The starting design is a 94-residue minibinder that rests its first helix and first strand against a bacterial ferrous iron transporter FeoA-like domain-containing protein. All structures here are computed, as is every judgment of whether a change strengthens, weakens or preserves binding; nothing is measured.

Target sequence: MPLTMAGIGTEMQIKKINGRDETKRFLENLGFIIGGEIMVVSTINGNLIVKVKDSRVAVSKEMAMKIIV

Starting binder sequence: GLSDALDIVKEPFDAIKEYFAGEVGPELAVISTDGDDYSFELYFDENIIAMKARDWYDPDPDDVDYFIYNKETDKLEKITEEEYNEYKEEIENQ

Here is the predicted structure of the unmutated complex.
């Protein structure tokens, strides 16, 4: 399911990332990798703050829809 | 576009700031809007966001823009890299 549908505080694993190759490489360098863990810590108007590895990252709604968990 | 991405970053900023309260260092935003992809490196204090923005449609990794947003005045300004680094250093030294 898209990351936008994940419950807050639920640790999930990334299954797929859709989008351009450049964007996927950037996300991978931040720790957004297939099989990696991700947790939604907050939502604001559909935009997300997530925890991935030891980092907190703000992710827009449209970007979060590209991250499949 | 970039102006839409900037609106996304500045609108929820209070919530971002609350989650990161008291921490120093870069915060990151990854924004997709209408098929355009941007990343932002953010440094912030009580009312100011200093932003380094990259457009992922542009293949030149050195083609970045720098902005400052003042939440109290609702003023967004394009700034130089030197100005951004000055804000970044001031925030890091708090």
């Amino acid at each position: 399911m898209p990351l936008t549908m994940a419950g807050i505080g639920t640790e999930m694993q990334i299954k797929k990332i859709n989008g351009r190759d450049e964007t996927k490489r950037f996300l991978e360098n931040l720790g957004f990798i297939i099989g990696g863990e991700i947790m939604v810590v907050s939502t604001i108007n559909g935009n997300l703050i997530v925890k991935v590895k030891d980092s907190r990252v703000a992710v827009s709604k449209e970007m979060a829809m590209k991250i499949i968990v | 576009g970039l102006s839409d991405a900037l609106d996304i970053v500045k609108e929820p900023f209070d919530a971002i700031k609350e989650y990161f309260a008291g921490e120093v260092g870069p915060e990151l935003a990854v924004i997709s809007t209408d098929g355009d992809d941007y990343s932002f490196e953010l440094y912030f204090d009580e009312n100011i966001i200093a932003m380094k923005a990259r457009d992922w449609y542009d293949p030149d990794p050195d083609d970045v823009d720098y902005f400052i947003y003042n939440k109290e005045t609702d003023k967004l300004e394009k700034i130089t890299e030197e100005e951004y680094n000055e804000y970044k250093e001031e925030i890091e030294n708090q």

In the binder's strand, Leu28 and Val30 pair with the backbone of target Ala58 and Ser60, while their side chains cover target Phe26, Leu27, Leu30 and Met63. The binder's helix lies across target Ile44 and Ile49, and binder Glu23 forms a salt bridge with target Arg56. This design is the initial running best.

The first candidate changes Ile8 to Trp and Tyr19 to His, and is a poorer predicted binder. Originally, Ile8 only brushes target Asn47 and Ser60, and Tyr19 rests on target Ile49. The variant cannot be placed reliably, so neither substitution can be singled out.

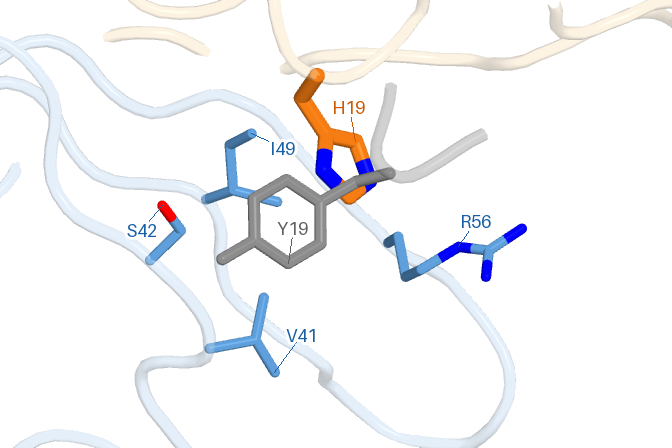
Binder Tyr19 to His is overlaid on the earlier pose near target Val41, Ile49 and Arg56, with the old side chain gray, the new one orange and target residues blue. Each close-up shows one of several predicted models, with close polar atoms joined by dashes; only those that persist from model to model count as bonds in the text.

Changing Ala15 to Leu gives a poorer predicted binder. The alanine sits against target Ile44, and the variant has no dependable pose. Leucine may be too large for a place where the helix approaches the target closely.

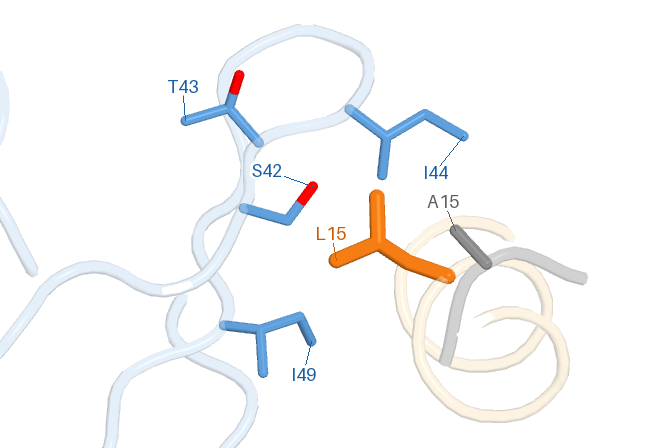
Binder Ala15 to Leu is shown beside target Ser42, Ile44 and Ile49.

With Pro12 to Ile, Ser32 to Lys and Ser39 to Thr, predicted binding is poorer. Pro12 originally contacts target Ile44, Ser39 touches target Phe26, and Ser32 hydrogen-bonds to target Ser60 and Lys66. A new lysine might repel Lys66, but without a trustworthy pose or separate substitutions, that remains conjecture.

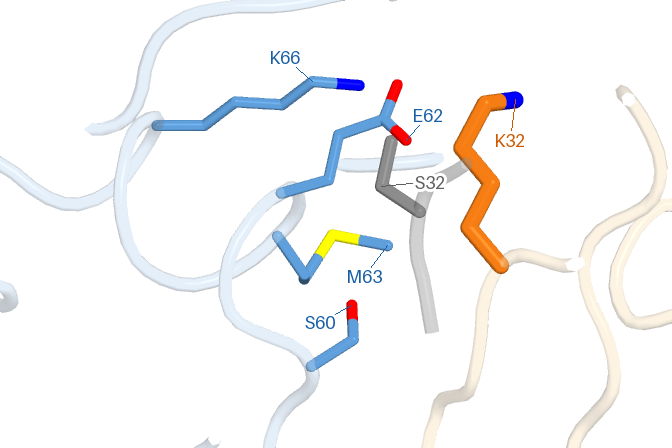
Binder Ser32 to Lys appears with target Ser60, Glu62, Met63 and Lys66.

Ile8 to Val alone makes a poorer predicted binder. The complex becomes uncertain, and the isoleucine's faint contact with target Asn47 and Ser60 does not explain why so small a change matters.

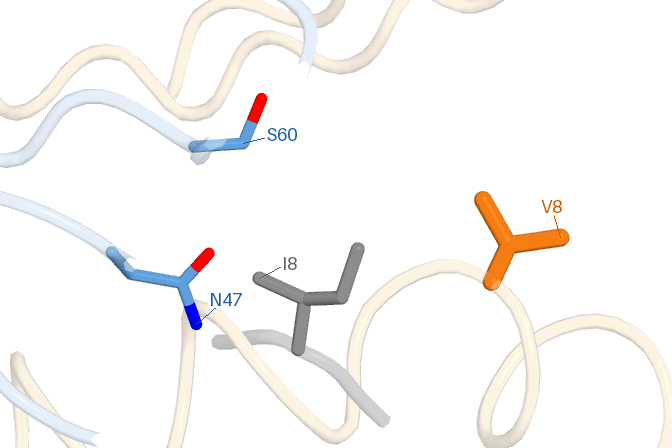
Binder Ile8 to Val is overlaid on the earlier pose beside target Asn47 and Ser60.

A candidate combining Ile8 to His, Ser32 to Met and Tyr57 to Trp is a poorer predicted binder. Methionine lacks the hydroxyl that serine can offer target Lys66, and tryptophan enlarges a ring that lay against target Arg20. No reliable arrangement emerges to show which change matters.

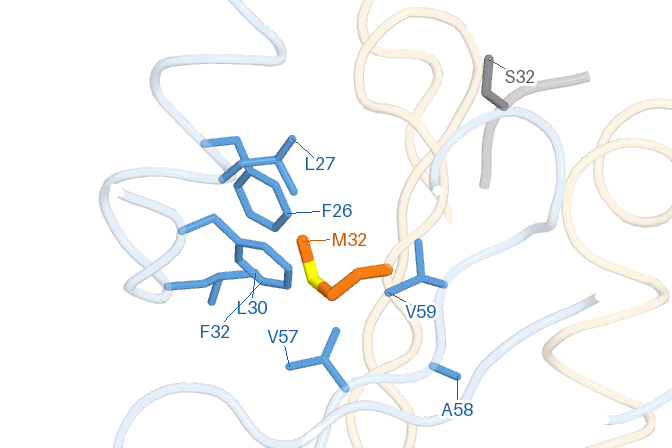
Binder Ser32 to Met is overlaid on the earlier pose, with target Phe26, Leu27, Leu30 and Val57 drawn.

Substituting Glu11 to Lys and Asp34 to Val yields a poorer predicted binder. In the running best, Glu11 hydrogen-bonds to target Asn45, and Asp34 makes a backbone hydrogen bond with target Glu62. Either link could be disturbed, but the variant's position is unresolved.

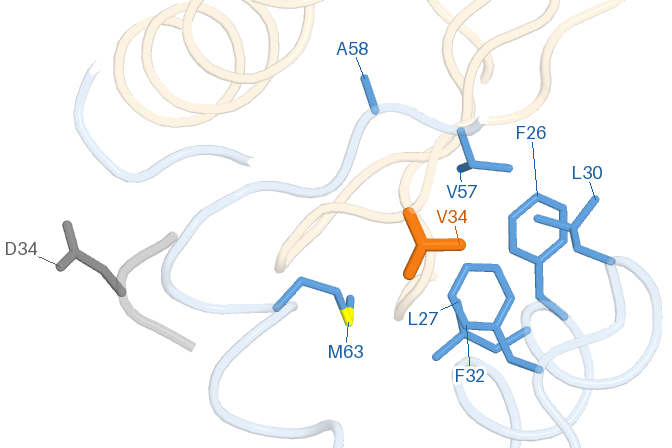
Binder Asp34 to Val is overlaid on the earlier pose, with target Phe26, Leu27, Leu30 and Met63 drawn.

Pro12 to Leu produces a better predicted binder, which replaces the start as the running best. Proline contacts only target Ile44, whereas leucine also reaches target Asn47 and Ile49. The longer side chain probably covers this largely nonpolar patch more fully, and restoring a backbone NH may steady the helix.

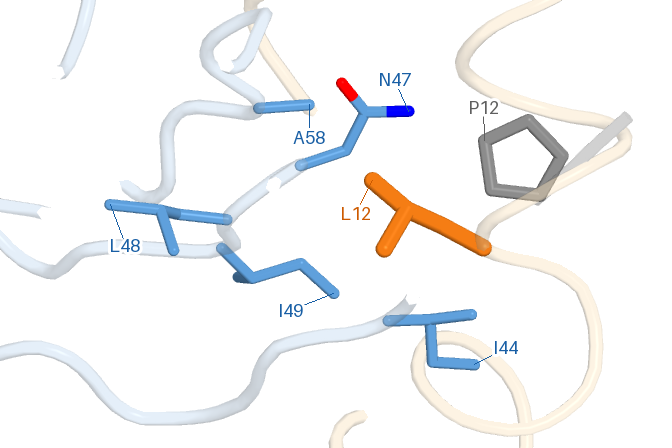
Binder Pro12 to Leu is shown against target Ile44, Asn47 and Ile49.

On this background, Tyr19 to Glu leaves predicted binding about the same and is not kept. The tyrosine now lies against target Val41 and Arg56, while glutamate touches target Val41 and Ile49 without forming a salt bridge. Binder Ile16 also picks up target Ala58, so the exchanges appear to balance.

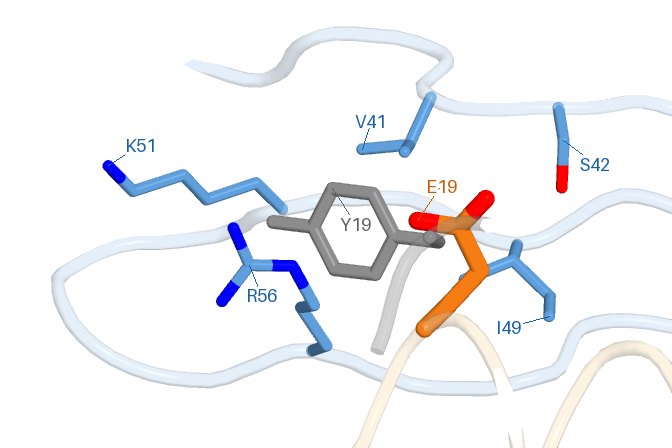
Binder Tyr19 to Glu appears among target Val41, Ile49, Lys51 and Arg56.

Pairing Glu11 to Arg with Glu23 to Asp gives a comparable predicted binder, and the running best stands. Glu11's hydrogen bond, now to target Asn47, gives way to a glancing contact with target Ile44. The shorter Asp23 loses the salt bridge to target Arg56. These polar links seem dispensable here, perhaps because water competes for them.

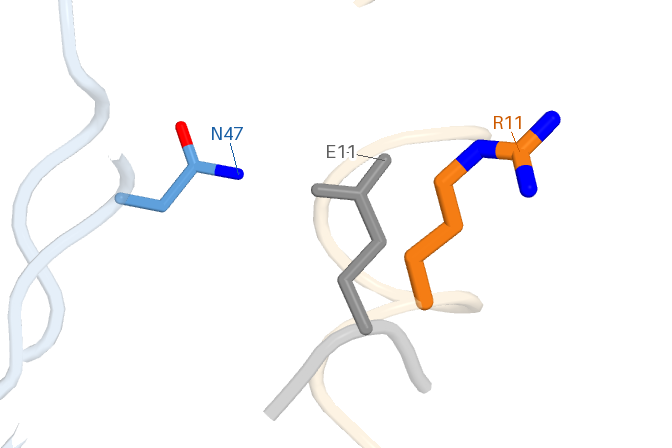
Binder Glu11 to Arg is shown with target Asn47.

Thr33 to Gln makes no appreciable difference to predicted binding and is set aside. Threonine rests on target Glu62, which glutamine merely grazes, suggesting that this contact contributes little.

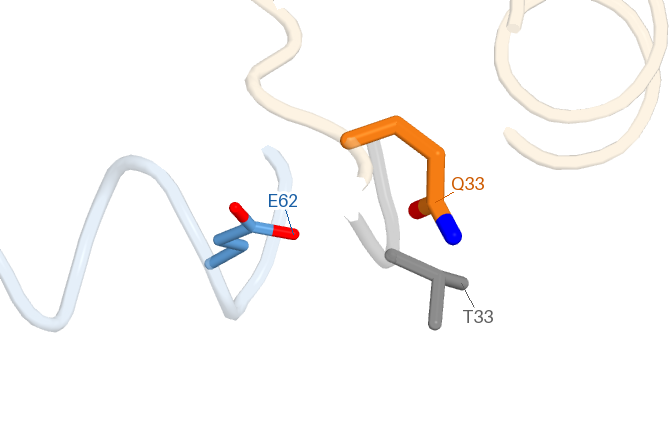
Binder Thr33 to Gln is shown near target Glu62, with the old binder overlaid on the new pose.

The candidate carrying Trp56 to Leu is a better predicted binder and becomes the running best. Tryptophan in this binder loop touches target Leu30, while leucine settles against target Thr23 and Phe26. The smaller nonpolar side chain may fit this face of the target helix more easily.

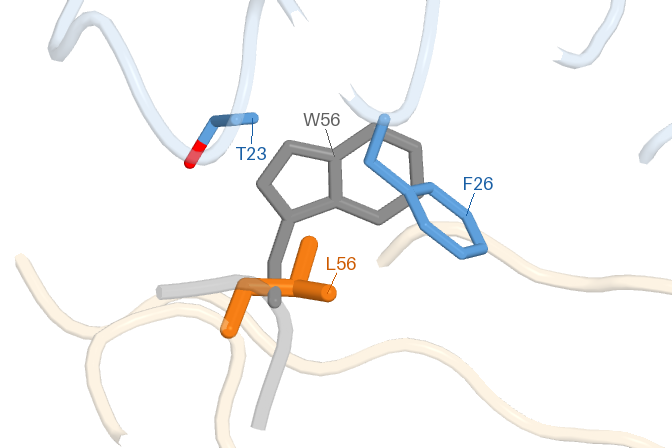
Binder Trp56 to Leu is shown by target Thr23 and Phe26, with the old binder overlaid on the new pose.

Together, Tyr19 to Glu, Ser32 to Gly and Asp37 to Ala make a better predicted binder, and all are carried forward. The binder shifts, and position 19 trades a contact with target Ser42 for salt bridges to target Lys51 and Arg56. Gly32 keeps the backbone hydrogen bond to target Ser60 but drops serine's bonds to target Glu62 and Lys66. Ala37 meets target Phe26, replacing aspartate's polar links to target Thr23 and Lys66.

Glu19 alone was neutral earlier, so its value probably depends on its surroundings. The smaller residues may allow a pose in which it reaches the positive charges, though no single substitution can take the credit.

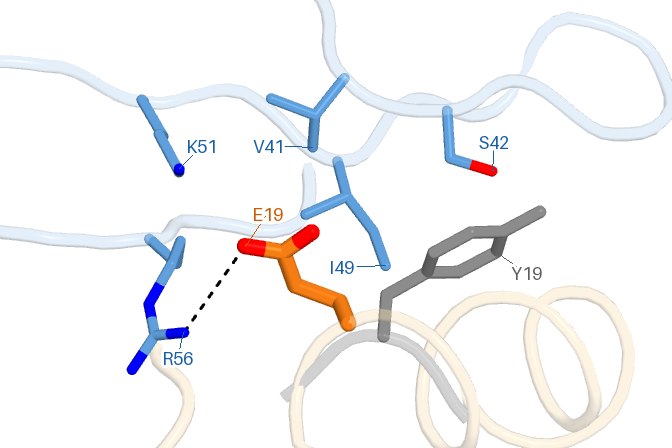
Binder Tyr19 to Glu is shown with target Ser42, Lys51 and Arg56.

Changing Ile8 to Ser, Glu19 to Tyr and Leu28 to Tyr results in a far poorer predicted binder. Ser8 loses isoleucine's contacts with target Asn47 and Ser60, and Tyr19 touches target Val41 in place of the salt bridges. Position 28 moves its packing from target Val57 and Ala58 to target Leu30, and takes over the backbone pairing with Ala58 from binder Ala29. Lost charge pairing and a slipped strand could both contribute.

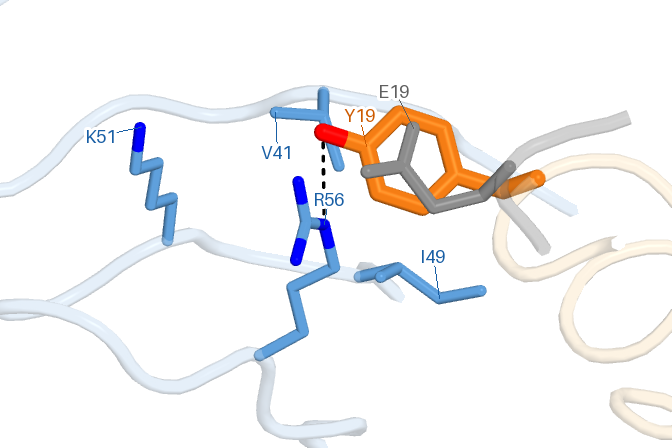
Binder Glu19 to Tyr appears beside target Val41, Ile49, Lys51 and Arg56.

Predicted binding is poorer for Leu12 to Ile with Gly35 to Met. Ile12 still touches target Ile44 and Asn47, while Met35 loses glycine's slight contact with target Thr23 and Met63. The binder moves, and its Glu19 loses the salt bridge to target Lys51. The cost may lie in that movement, which either substitution could cause.

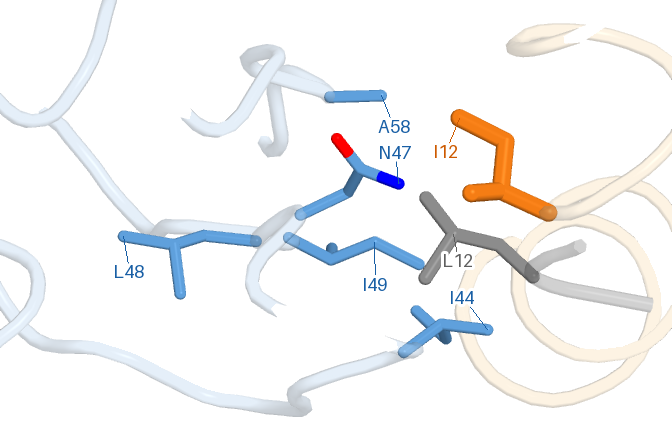
Binder Leu12 to Ile is shown against target Ile44, Asn47 and Ile49.

Ile31 to Tyr, on its own, gives a far poorer predicted binder. Isoleucine nestles among target Leu27, Leu30, Val57 and Met63 and pairs with the backbone of target Ala58 and Ser60. Tyrosine instead lies against target Glu62, Met63 and Lys66, keeping a backbone bond to Ser60 but none to Ala58. Its bulky, polar-tipped ring apparently does not fit the hydrophobic pocket, and the accompanying shift separates binder Glu19 from target Lys51.

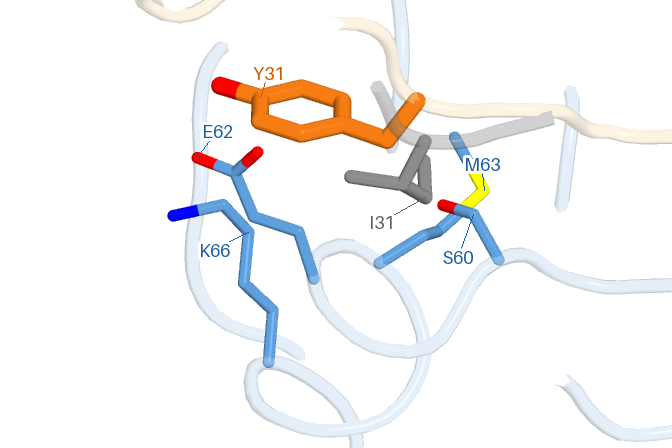
Binder Ile31 to Tyr is shown by target Ser60, Glu62, Met63 and Lys66, with the old binder overlaid on the new pose.

Combining Ala29 to Ile with Thr33 to Lys gives a better predicted binder, and both enter the running best. Ile29 preserves the backbone pairing with target Ala58 and adds packing against target Leu30 and Val57. Lys33 stays against target Glu62 and gains a backbone hydrogen bond to target Ser60. Greater nonpolar burial and a positive charge near Glu62 are both plausible benefits, but they are not tested separately.

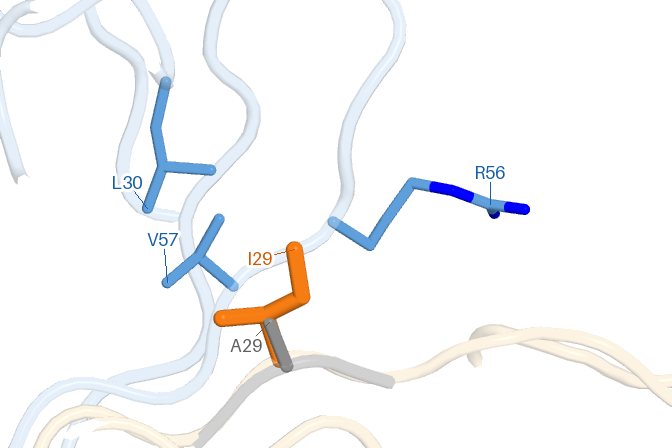
Binder Ala29 to Ile appears with target Leu30, Arg56 and Val57.

The Phe20 to Ile candidate is a poorer predicted binder. Phenylalanine lies against target Arg56, whereas isoleucine finds no lasting contact, and binder Glu19 and Glu23 both lose their salt bridges to that arginine. The aromatic ring may hold Arg56 where the acidic side chains can reach it.

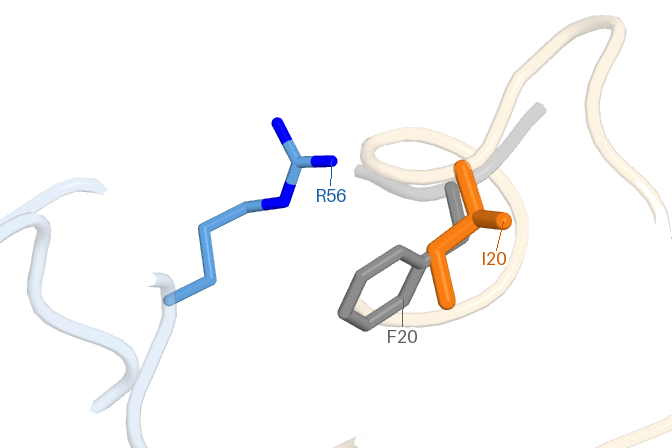
Binder Phe20 to Ile is shown beside target Arg56.

The best design overall carries Pro12 to Leu, Tyr19 to Glu, Ala29 to Ile, Ser32 to Gly, Thr33 to Lys, Asp37 to Ala and Trp56 to Leu. It is a far better predicted binder than the start, and its interface is modelled with confidence.

Final binder sequence: GLSDALDIVKELFDAIKEEFAGEVGPELIVIGKDGDAYSFELYFDENIIAMKARDLYDPDPDDVDYFIYNKETDKLEKITEEEYNEYKEEIENQ

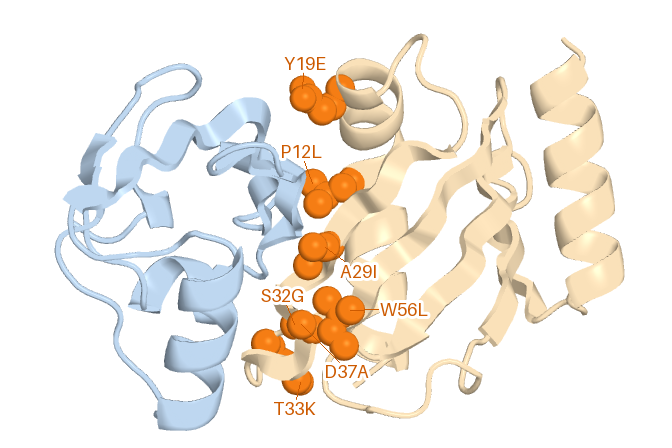
The whole final complex shows the target in pale blue and the binder in pale orange, with side chains that differ from the start as orange spheres.

Against this target, the predictions favor a binder strand that pairs with the backbone of target Ala58 and Ser60 and fills the adjoining hydrophobic surface with aliphatic side chains. Binder Ile29 and Ile31 do both, together covering target Leu27, Leu30, Val57, Val59 and Met63. Nearby, the favored binder has small residues at 32 and 37 and lysine at 33, although these are supported only in combination. Leucine is preferred to tryptophan at binder position 56, against target Phe26.

On the binder's helix, the predictions favor leucine at 12 against target Ile44 and an aromatic ring at 20 against target Arg56. Glutamate suits position 19 when the pose lets it reach target Lys51 and Arg56. The clearest things to avoid in the binder are a large ring such as tyrosine at 31 and replacing Phe20 with isoleucine, along with enlarging Ala15 or shortening Ile8, at least in the starting pose.